# Mutations in a nanobody directed at an HTH arsR-type domain-containing protein

The target was an HTH arsR-type domain-containing protein from Actinomycetes.

Target sequence: MNSEELLALLSAVGHAQRLRVIGELADGRLYVSELARRLGMSRPLLYMHLDRLEKAGLVVGRLELSEDGKALKYFELAPFELKLNVATVLAALQEDRSGAAPSEETGDVGGAVEPPSAKGPNDPRGTRT

Starting nanobody, numbered sequentially along the chain: QVQLVESGGGSVQAGGSLRLSCAASGNTDSIEIMGWFRQAPGKEREGVAALLTDSGSTYYADSVKGRFTVSLDNAKNTVYLQMNSLKPEDTALYYCAAALRLGPPPPGKGDGMNYWGQGTQVTVSA

Structure prediction before any mutation:
């Protein structure tokens, strides 16, 4: 996980109202109407918080057709776990460098062929910019 | 500290339009959400529209969707509410509000807004 992805996740959970949304969904899915009622939250604000949580992958919204043909939306938690410490931060910053050695290649007299990558067999570097 | 000042309220006949402005000043870089709320006489305050400052994404109450548009001018730190096809039911005191990215937790239930403007009156006559 790079620093951009870590910041997106931290930004999504870094609001008291979004923590309360997560708390209400802990015991199962809820329709938006029930979630708004439990939180005492206006629909525009609830949709905003849900959208931010969904974009971070913390909740999933689904549409359901009621018996009378109305579309009803409900949300449920997506599985997630965040372990946050110094090691997590350093790993994210190192991921931003995308396999380049921090020791800098400029001026090194090594002259050696590039060593084999120490990356795992499925390197996500495909989106490197 | 953030200060919010609304303007643009007034009287209009049903079917008319108004544009409200909310100028934000102070520590505006910390604002995550700008919102518009309204309170009619004898009713509780309700959320009308909200905007995320980082993406510009907008959200609306069902009662105003398609008629109202919220927008942000970052250069002026000003959020607008364009209100079209106004109805007598839209008569209310309109408030601008802001929520911080990492503000203190709000008490209990609610919309979680940290700062409120003084309000601007909108009156729609039949």
């Amino acid at each position: 996980m790079n620093s951009e992805e870590l910041l997106a996740l931290l930004s999504a959970v870094g609001h008291a109202q979004r923590l309360r949304v997560i708390g209400e969904l802990a015991d199962g899915r809820l329709y938006v109407s029930e979630l708004a009622r439990r939180l005492g939250m206006s629909r525009p604000l609830l949709y905003m918080h849900l959208d931010r949580l969904e974009k971070a992958g913390l909740v999933v919204g689904r549409l359901e057709l009621s018996e009378d043909g109305k579309a009803l939306k409900y949300f449920e938690l997506a599985p997630f776990e965040l372990k946050l410490n110094v090691a997590t931060v350093l790993a994210a910053l190192q991921e931003d460098r995308s396999g380049a050695a921090p020791s800098e290649e400029t001026g090194d007299v090594g002259g050696a062929v590039e060593p084999p990558s120490a990356k795992g067999p499925n390197d996500p570097r495909g989106t490197r910019t | 500290q953030v200060q919010l000042v609304e303007s643009g309220g007034g009287s209009v006949q049903a079917g008319g339009s108004l544009r409200l402005s909310c100028a934000a000043s102070g520590n505006t870089d910390s604002i995550e959400i700008m919102g518009w709320f309204r309170q009619a006489p004898g009713k509780e305050r309700e959320g009308v529209a909200a905007l995320l400052t980082d993406s510009g994404s907008t959200y609306y109450a069902d009662s105003v969707k398609g008629r109202f548009t919220v927008s942000l001018d970052n250069a002026k730190n000003t959020v607008y509410l364009q209100m079209n096809s106004l109805k007598p039911e839209d008569t209310a005191l309109y408030y601008c509000a802001a929520a911080l990215r990492l503000g203190p937790p709000p008490p209990g239930k609610g919309d979680g807004m940290n700062y409120w403007g003084q309000g601007t009156q909108v009156t729609v006559s039949a």

All structures and binding effects described here were predicted by computation rather than measured.

## Arg101→Lys, Leu102→Ile and Asp111→Tyr

Against the starting nanobody, the first parent sequence, the Arg101→Lys, Leu102→Ile and Asp111→Tyr candidate lost heavily on predicted affinity. It could not be placed reliably on the target. Of these CDR3 residues, Arg101 had only grazed target Gly14 and Leu102 had made no stable contact. Asp111 had rested against target Met41, Ser42 and Leu45 and hydrogen-bonded to Ser42, making it the likeliest source of the loss.

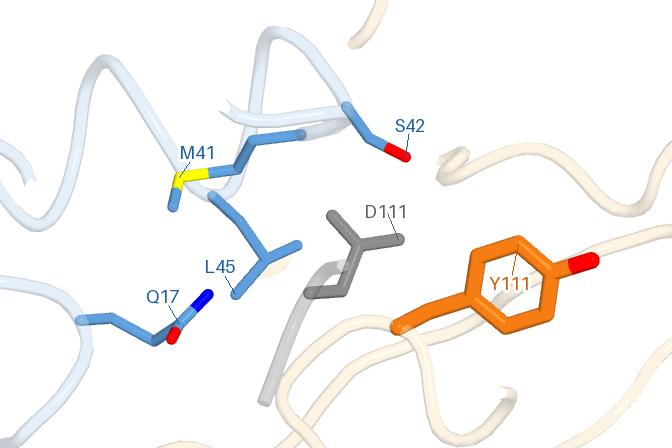
Asp111→Tyr, overlaid on the parent's pose near target Gln17, Met41, Ser42 and Leu45, with the old side chain gray, the new one orange and target residues blue. Throughout, dashed lines are the polar contacts of just the one model drawn; the text counts only contacts that most of the models share.

## Asp111→Tyr

With Asp111→Tyr alone on the binder, predicted binding was far down on the parent sequence. Again no dependable pose emerged, so this mutation was sufficient for a large loss. A bulky ring probably did not fit where the short carboxylate had met target Ser42.

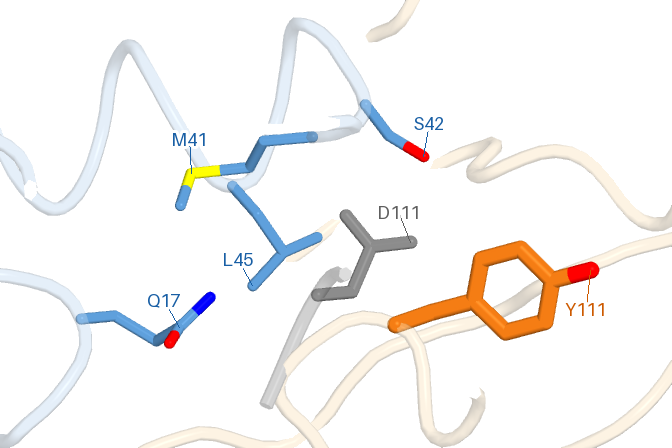
Asp111→Tyr, overlaid on the parent's pose beside target Gln17, Met41, Ser42 and Leu45.

## Ala99→Val

What Ala99→Val did to predicted binding was improve it, and this candidate became the parent sequence. Ala99, in CDR3, had no stable contact, whereas valine lightly touched target His15 and Leu45. The pose shifted: binder Ala50 moved from target Leu45 to Met48, the Leu100 backbone hydrogen-bonded to target His15, and Arg101 approached the like-charged target Arg52. Framework contacts from Phe37 to target Leu45 and from Gly47 to target Ser42 disappeared. The gain may have reflected this reseating more than valine's own contacts.

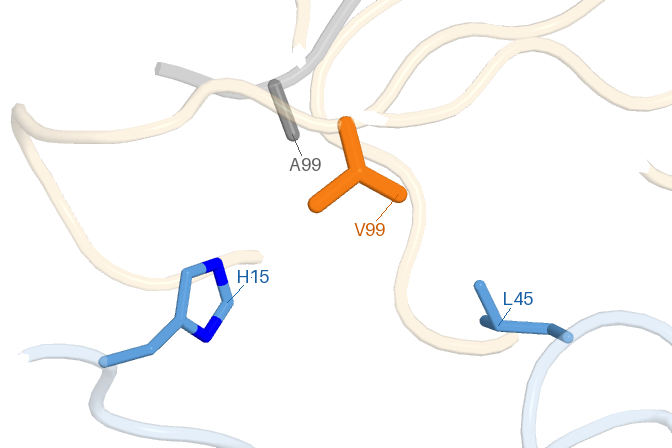
Ala99→Val with target His15 and Leu45.

## Tyr59→His

Swapping in Tyr59→His left the nanobody a stronger predicted binder, and the mutation was carried forward. The CDR2 tyrosine had lain against target Arg43, Pro44 and Tyr47. Histidine kept Pro44 and Tyr47 but gave up Arg43, while binder Glu32 added packing against target Arg52. The smaller ring may have suited this surface better.

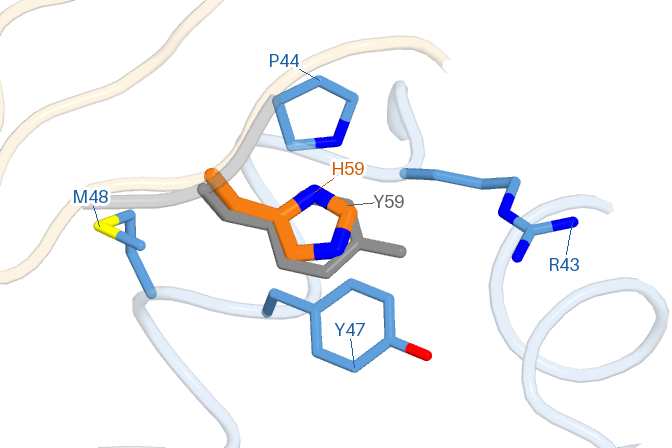
Tyr59→His with target Arg43, Pro44, Tyr47 and Met48.

## Leu102→Ile, Pro105→Asp and Gly112→Val

Judged against the parent sequence, the modelled hold of the Leu102→Ile, Pro105→Asp and Gly112→Val candidate was far looser. The pose changed, and these CDR3 positions left their former neighbors on the target. Ile102 met Pro44 instead of Gly14, Asp105 traded proline's contact with Ala16 for a salt bridge to Arg43, and Val112 reached Lys70. Binder Leu52, His59 and Pro106 all lost contacts. Replacing proline and glycine may have reshaped the loop, although no single mutation could be blamed.

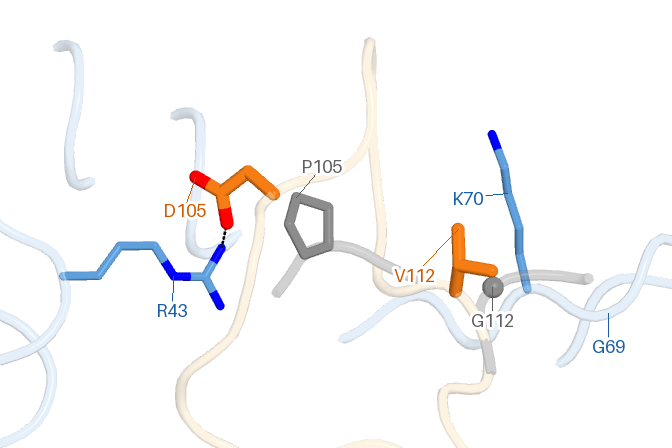
Gly112→Val and Pro105→Asp near target Arg43, Gly69 and Lys70, with the parent overlaid on the new pose.

## His59→Tyr, Pro106→Tyr and Met113→Lys

For predicted binding, the combination of His59→Tyr, Pro106→Tyr and Met113→Lys was harmful. Tyr59 regained target Arg43, but undid an earlier improvement. In CDR3, Tyr106 only skimmed target Gln17, against which proline had packed, and charged Lys113 lost methionine's hydrophobic contact with target Leu45. Binder Phe37 and Val99 closed on that leucine as Ile33 withdrew, evidently without making up the deficit.

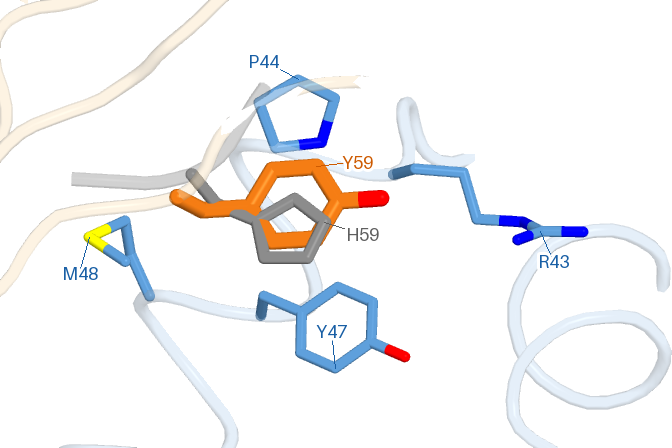
His59→Tyr with target Arg43, Pro44, Tyr47 and Met48.

## Leu52→Asp

Against the parent sequence, the Leu52→Asp candidate tied on predicted affinity and was not adopted. The CDR2 leucine had packed against target Met48 and Asp51; aspartate instead formed a salt bridge with target Arg52. Binder His59 gained contact with target Met48 and a hydrogen bond to Asp51. These additions apparently balanced the lost packing.

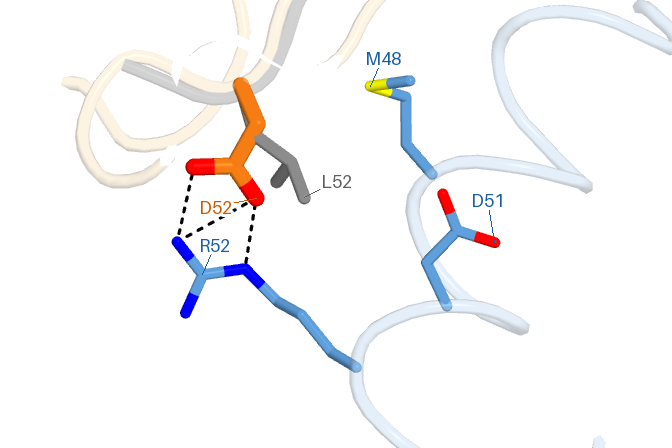
Leu52→Asp with target Met48, Asp51 and Arg52.

## Leu52→Val, Thr58→Leu and Asp111→Tyr

With Leu52→Val, Thr58→Leu and Asp111→Tyr on the binder, predicted binding fell sharply. Val52 kept target Met48 but no longer reached Asp51, and Leu58, like threonine, merely brushed target Met48. Asp111 was by now only loosely in contact, and tyrosine remained so. These modest differences did not explain the size of the drop, although Asp111→Tyr had already been damaging in the starting nanobody.

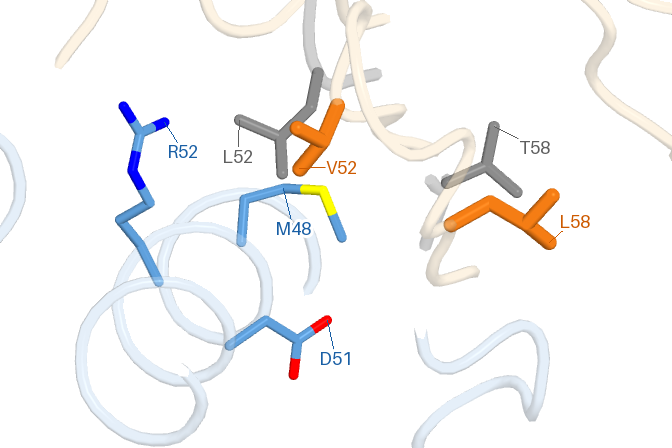
Leu52→Val and Thr58→Leu with target Met48, Asp51 and Arg52.

## Leu52→Val

What Leu52→Val alone did to predicted binding was reduce it greatly. The model gave no trustworthy arrangement to replace leucine's contacts with target Met48 and Asp51. Since aspartate had been tolerated, hydrophobicity was evidently not the sole requirement. Valine, which branches closer to the backbone, may have offered neither leucine's reach nor aspartate's compensating charge.

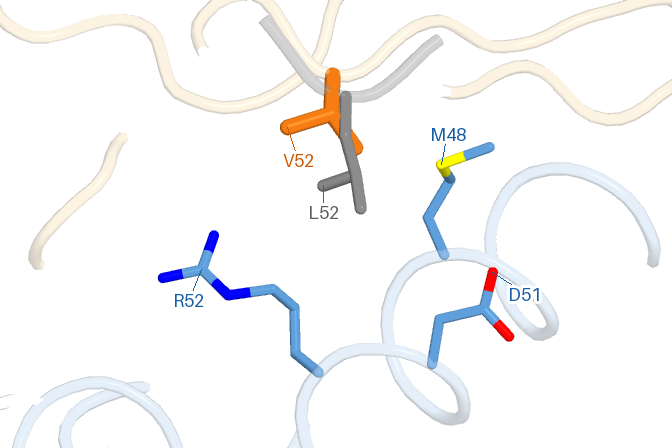
Leu52→Val with target Met48, Asp51 and Arg52.

## Glu32→Asp, Leu100→Gln and Asp111→Glu

Swapping in Glu32→Asp, Leu100→Gln and Asp111→Glu produced a much weaker predicted binder. Asp32, in CDR1, retained the salt bridges to target Arg18 and Arg52 but lost glutamate's packing against the latter. Gln100 preserved the backbone hydrogen bond to target His15, and Glu111 stayed marginal. The shorter acid may have contributed, but the contacts did not account for so large a loss.

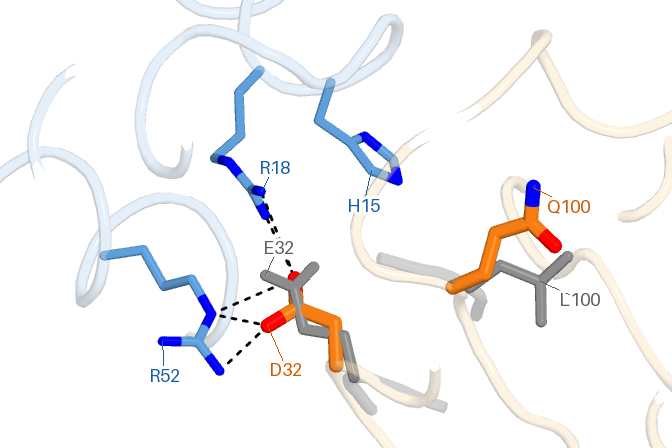
Glu32→Asp and Leu100→Gln with target His15, Arg18 and Arg52.

## Leu52→Phe, Ser57→Ile and Val99→Arg

Judged against the parent sequence, the Leu52→Phe, Ser57→Ile and Val99→Arg candidate had a much looser predicted grip. Phe52 kept target Met48 and exchanged Asp51 for Arg52, Ile57 made only glancing contact, and Arg99 hydrogen-bonded to target His15 and Gln17. Despite some gains elsewhere, binder Ala50 lost target Pro44 and Pro106 lost target Gln17. The larger side chains may together have disturbed the fit.

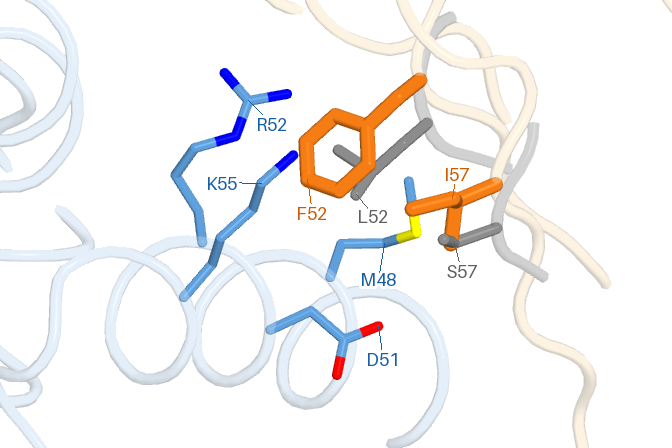
Leu52→Phe and Ser57→Ile with target Met48, Asp51, Arg52 and Lys55.

## Ser57→Arg

For predicted binding, Ser57→Arg was inconsequential, and the parent sequence was kept. The CDR2 serine had sat at the fringe of target Met48, Asp51 and Lys55, whereas arginine formed a salt bridge with Asp51. The cost of desolvating and ordering a long charged side chain may have cancelled that attraction.

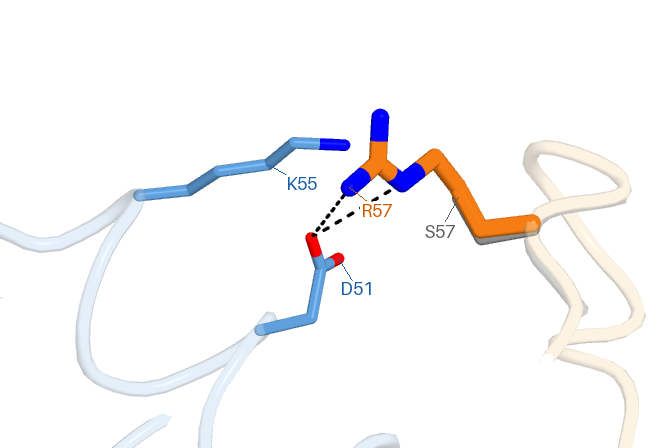
Ser57→Arg with target Asp51 and Lys55.

## Ile33→Arg

Against the parent sequence, the Ile33→Arg candidate lost by a wide margin on predicted affinity. No reliable complex was obtained. The CDR1 isoleucine had nestled against target Leu45 and Met48, and arginine probably suited neither this hydrophobic patch nor the nearby positive charges of target Arg18 and Arg52.

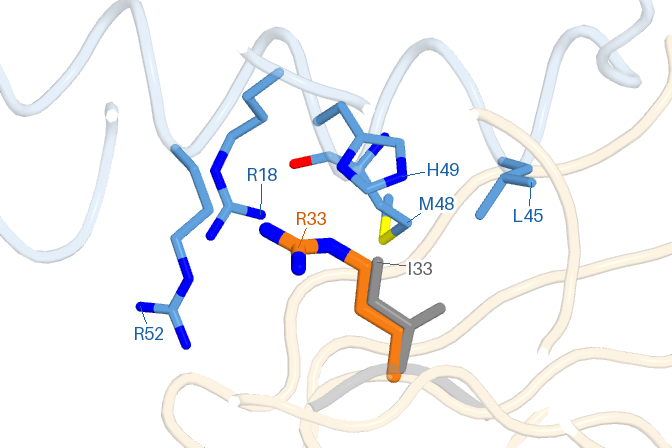
Ile33→Arg, overlaid on the parent's pose among target Arg18, Leu45, Met48, His49 and Arg52.

## Ile33→Val

With Ile33→Val on the binder, predicted binding was also far below that of the parent sequence. Valine still contacted target Leu45 and Met48, but binder Leu52 lost target Asp51 while His59 gained a hydrogen bond to it. The contacts explained the result poorly. Together with the arginine result, it suggested that the site required a close hydrophobic fit, sensitive even to one missing carbon.

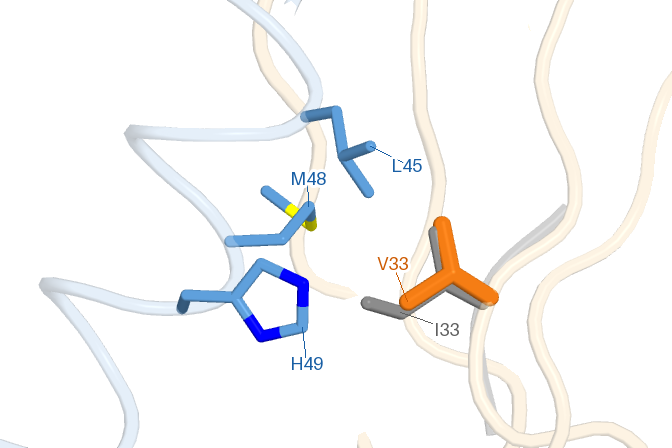
Ile33→Val with target Leu45, Met48 and His49.

## Ile33→Met, Leu51→Met and Leu52→Glu

What Ile33→Met, Leu51→Met and Leu52→Glu together did to predicted binding was reduce it severely. The candidate's placement was too uncertain to assign contacts. Leu51 had only skirted target Met48, whereas Ile33 and Leu52 both packed against it and had each proved sensitive, making their replacement the more plausible cause.

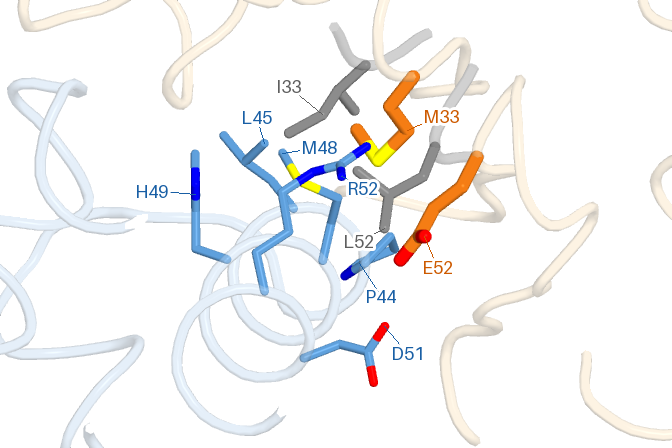
Ile33→Met and Leu52→Glu with target Pro44, Leu45, Met48, His49, Asp51 and Arg52.

## Leu102→Ile

Swapping in Leu102→Ile left predicted binding about equal to that of the parent sequence, which was retained. Leucine had grazed target Gly14, and isoleucine made no lasting contact. This mutation was therefore unlikely to have driven the losses in the earlier combinations containing it.

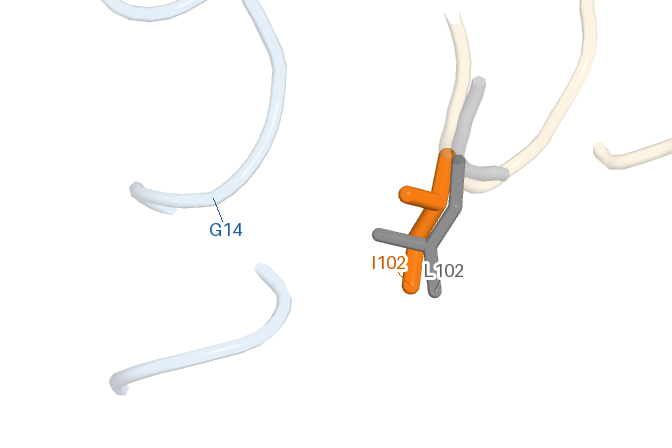
Leu102→Ile with target Gly14.

## Leu51→Met, Ser57→Phe and Asp111→Gly

Judged against the parent sequence, the Leu51→Met, Ser57→Phe and Asp111→Gly candidate had a firmer predicted hold, and it became the new parent. Phe57 packed against target Met48 and Asp51, which serine had scarcely reached. Met51 remained peripheral to target Met48, and Gly111 kept aspartate's light contacts with target Gly40, Met41 and Leu45. The aromatic ring was the clearest addition, but the gain could not be assigned to it alone.

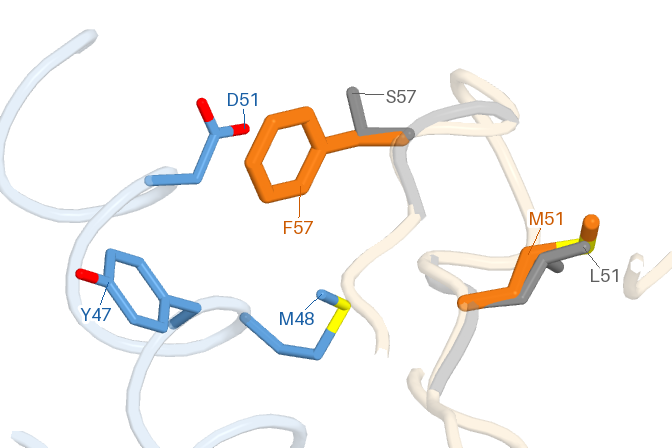
Ser57→Phe and Leu51→Met near target Tyr47, Met48 and Asp51, with the parent overlaid on the new pose.

## Glu32→Tyr, Asp54→Tyr and Gly112→Ile

For predicted binding, the combination of Glu32→Tyr, Asp54→Tyr and Gly112→Ile was very harmful. No convincing pose remained, and the candidate was dropped. The tyrosines removed the acids that had paired with the target's arginines, Glu32 with Arg18 and Arg52, and Asp54 with Arg52. Ile112 also added bulk where glycine had lain near target Gln17 and Leu45. Lost charge pairing, crowding or both could have been responsible.

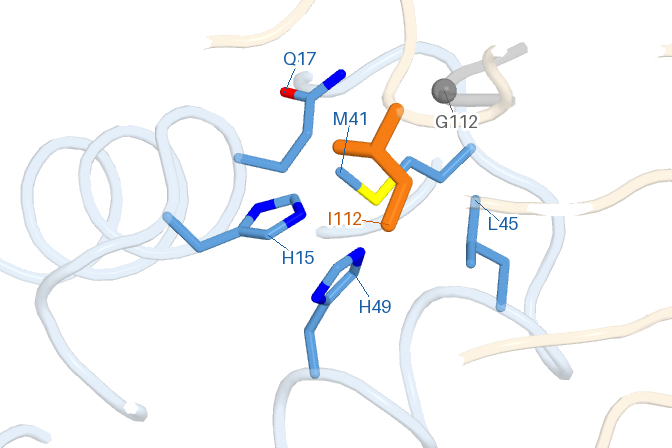
Gly112→Ile, overlaid on the parent's pose near target His15, Gln17, Met41, Leu45 and His49.

## Final design and preferences of the target

The best design carried Leu51→Met, Ser57→Phe, Tyr59→His, Ala99→Val and Asp111→Gly. Its interface was modelled with confidence, and its predicted binding was far better than that of the starting nanobody.

Final sequence: QVQLVESGGGSVQAGGSLRLSCAASGNTDSIEIMGWFRQAPGKEREGVAAMLTDSGFTHYADSVKGRFTVSLDNAKNTVYLQMNSLKPEDTALYYCAAVLRLGPPPPGKGGGMNYWGQGTQVTVSA

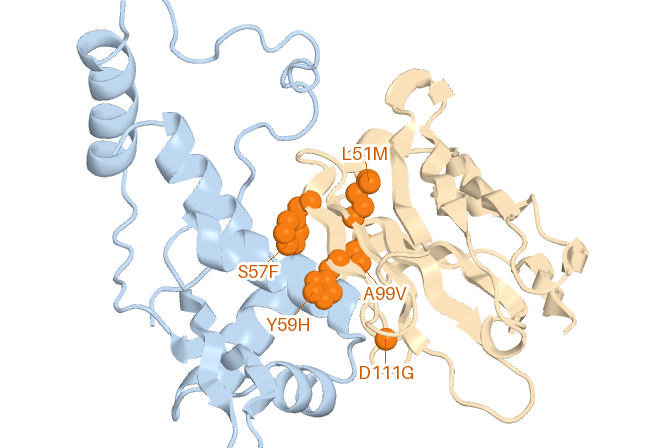
The final complex, with the target pale blue, the binder pale orange and the side chains that differ from the start as orange spheres.

The predictions favored closely fitted nonpolar side chains along the target helix bearing Pro44, Leu45 and Met48. Binder Ile33, Ala50, Leu52 and Met113 covered this surface, joined by Phe57 from the last successful combination. Histidine was preferred to tyrosine at binder position 59, against target Pro44 and Tyr47, and valine to alanine at position 99.

Around this patch, the models favored acids facing the target's arginines: binder Glu32 with Arg18 and Arg52, Asp54 with Arg52, and Asp62 with Arg43. In CDR3, the Leu100 backbone bonded to target His15, while Pro105 and Pro106 lay against target Ala16 and Gln17.

The predictions argued against valine or arginine at binder position 33, valine at 52 and tyrosine at 111, where glycine was accommodated. Replacing the contacting prolines, Gly112, Glu32 or Asp54 was also disfavored, though only in combinations. New salt bridges from binder positions 52 and 57 brought no predicted gain, so the results supported preserving the existing charge pairs and the close fit around target Leu45 and Met48.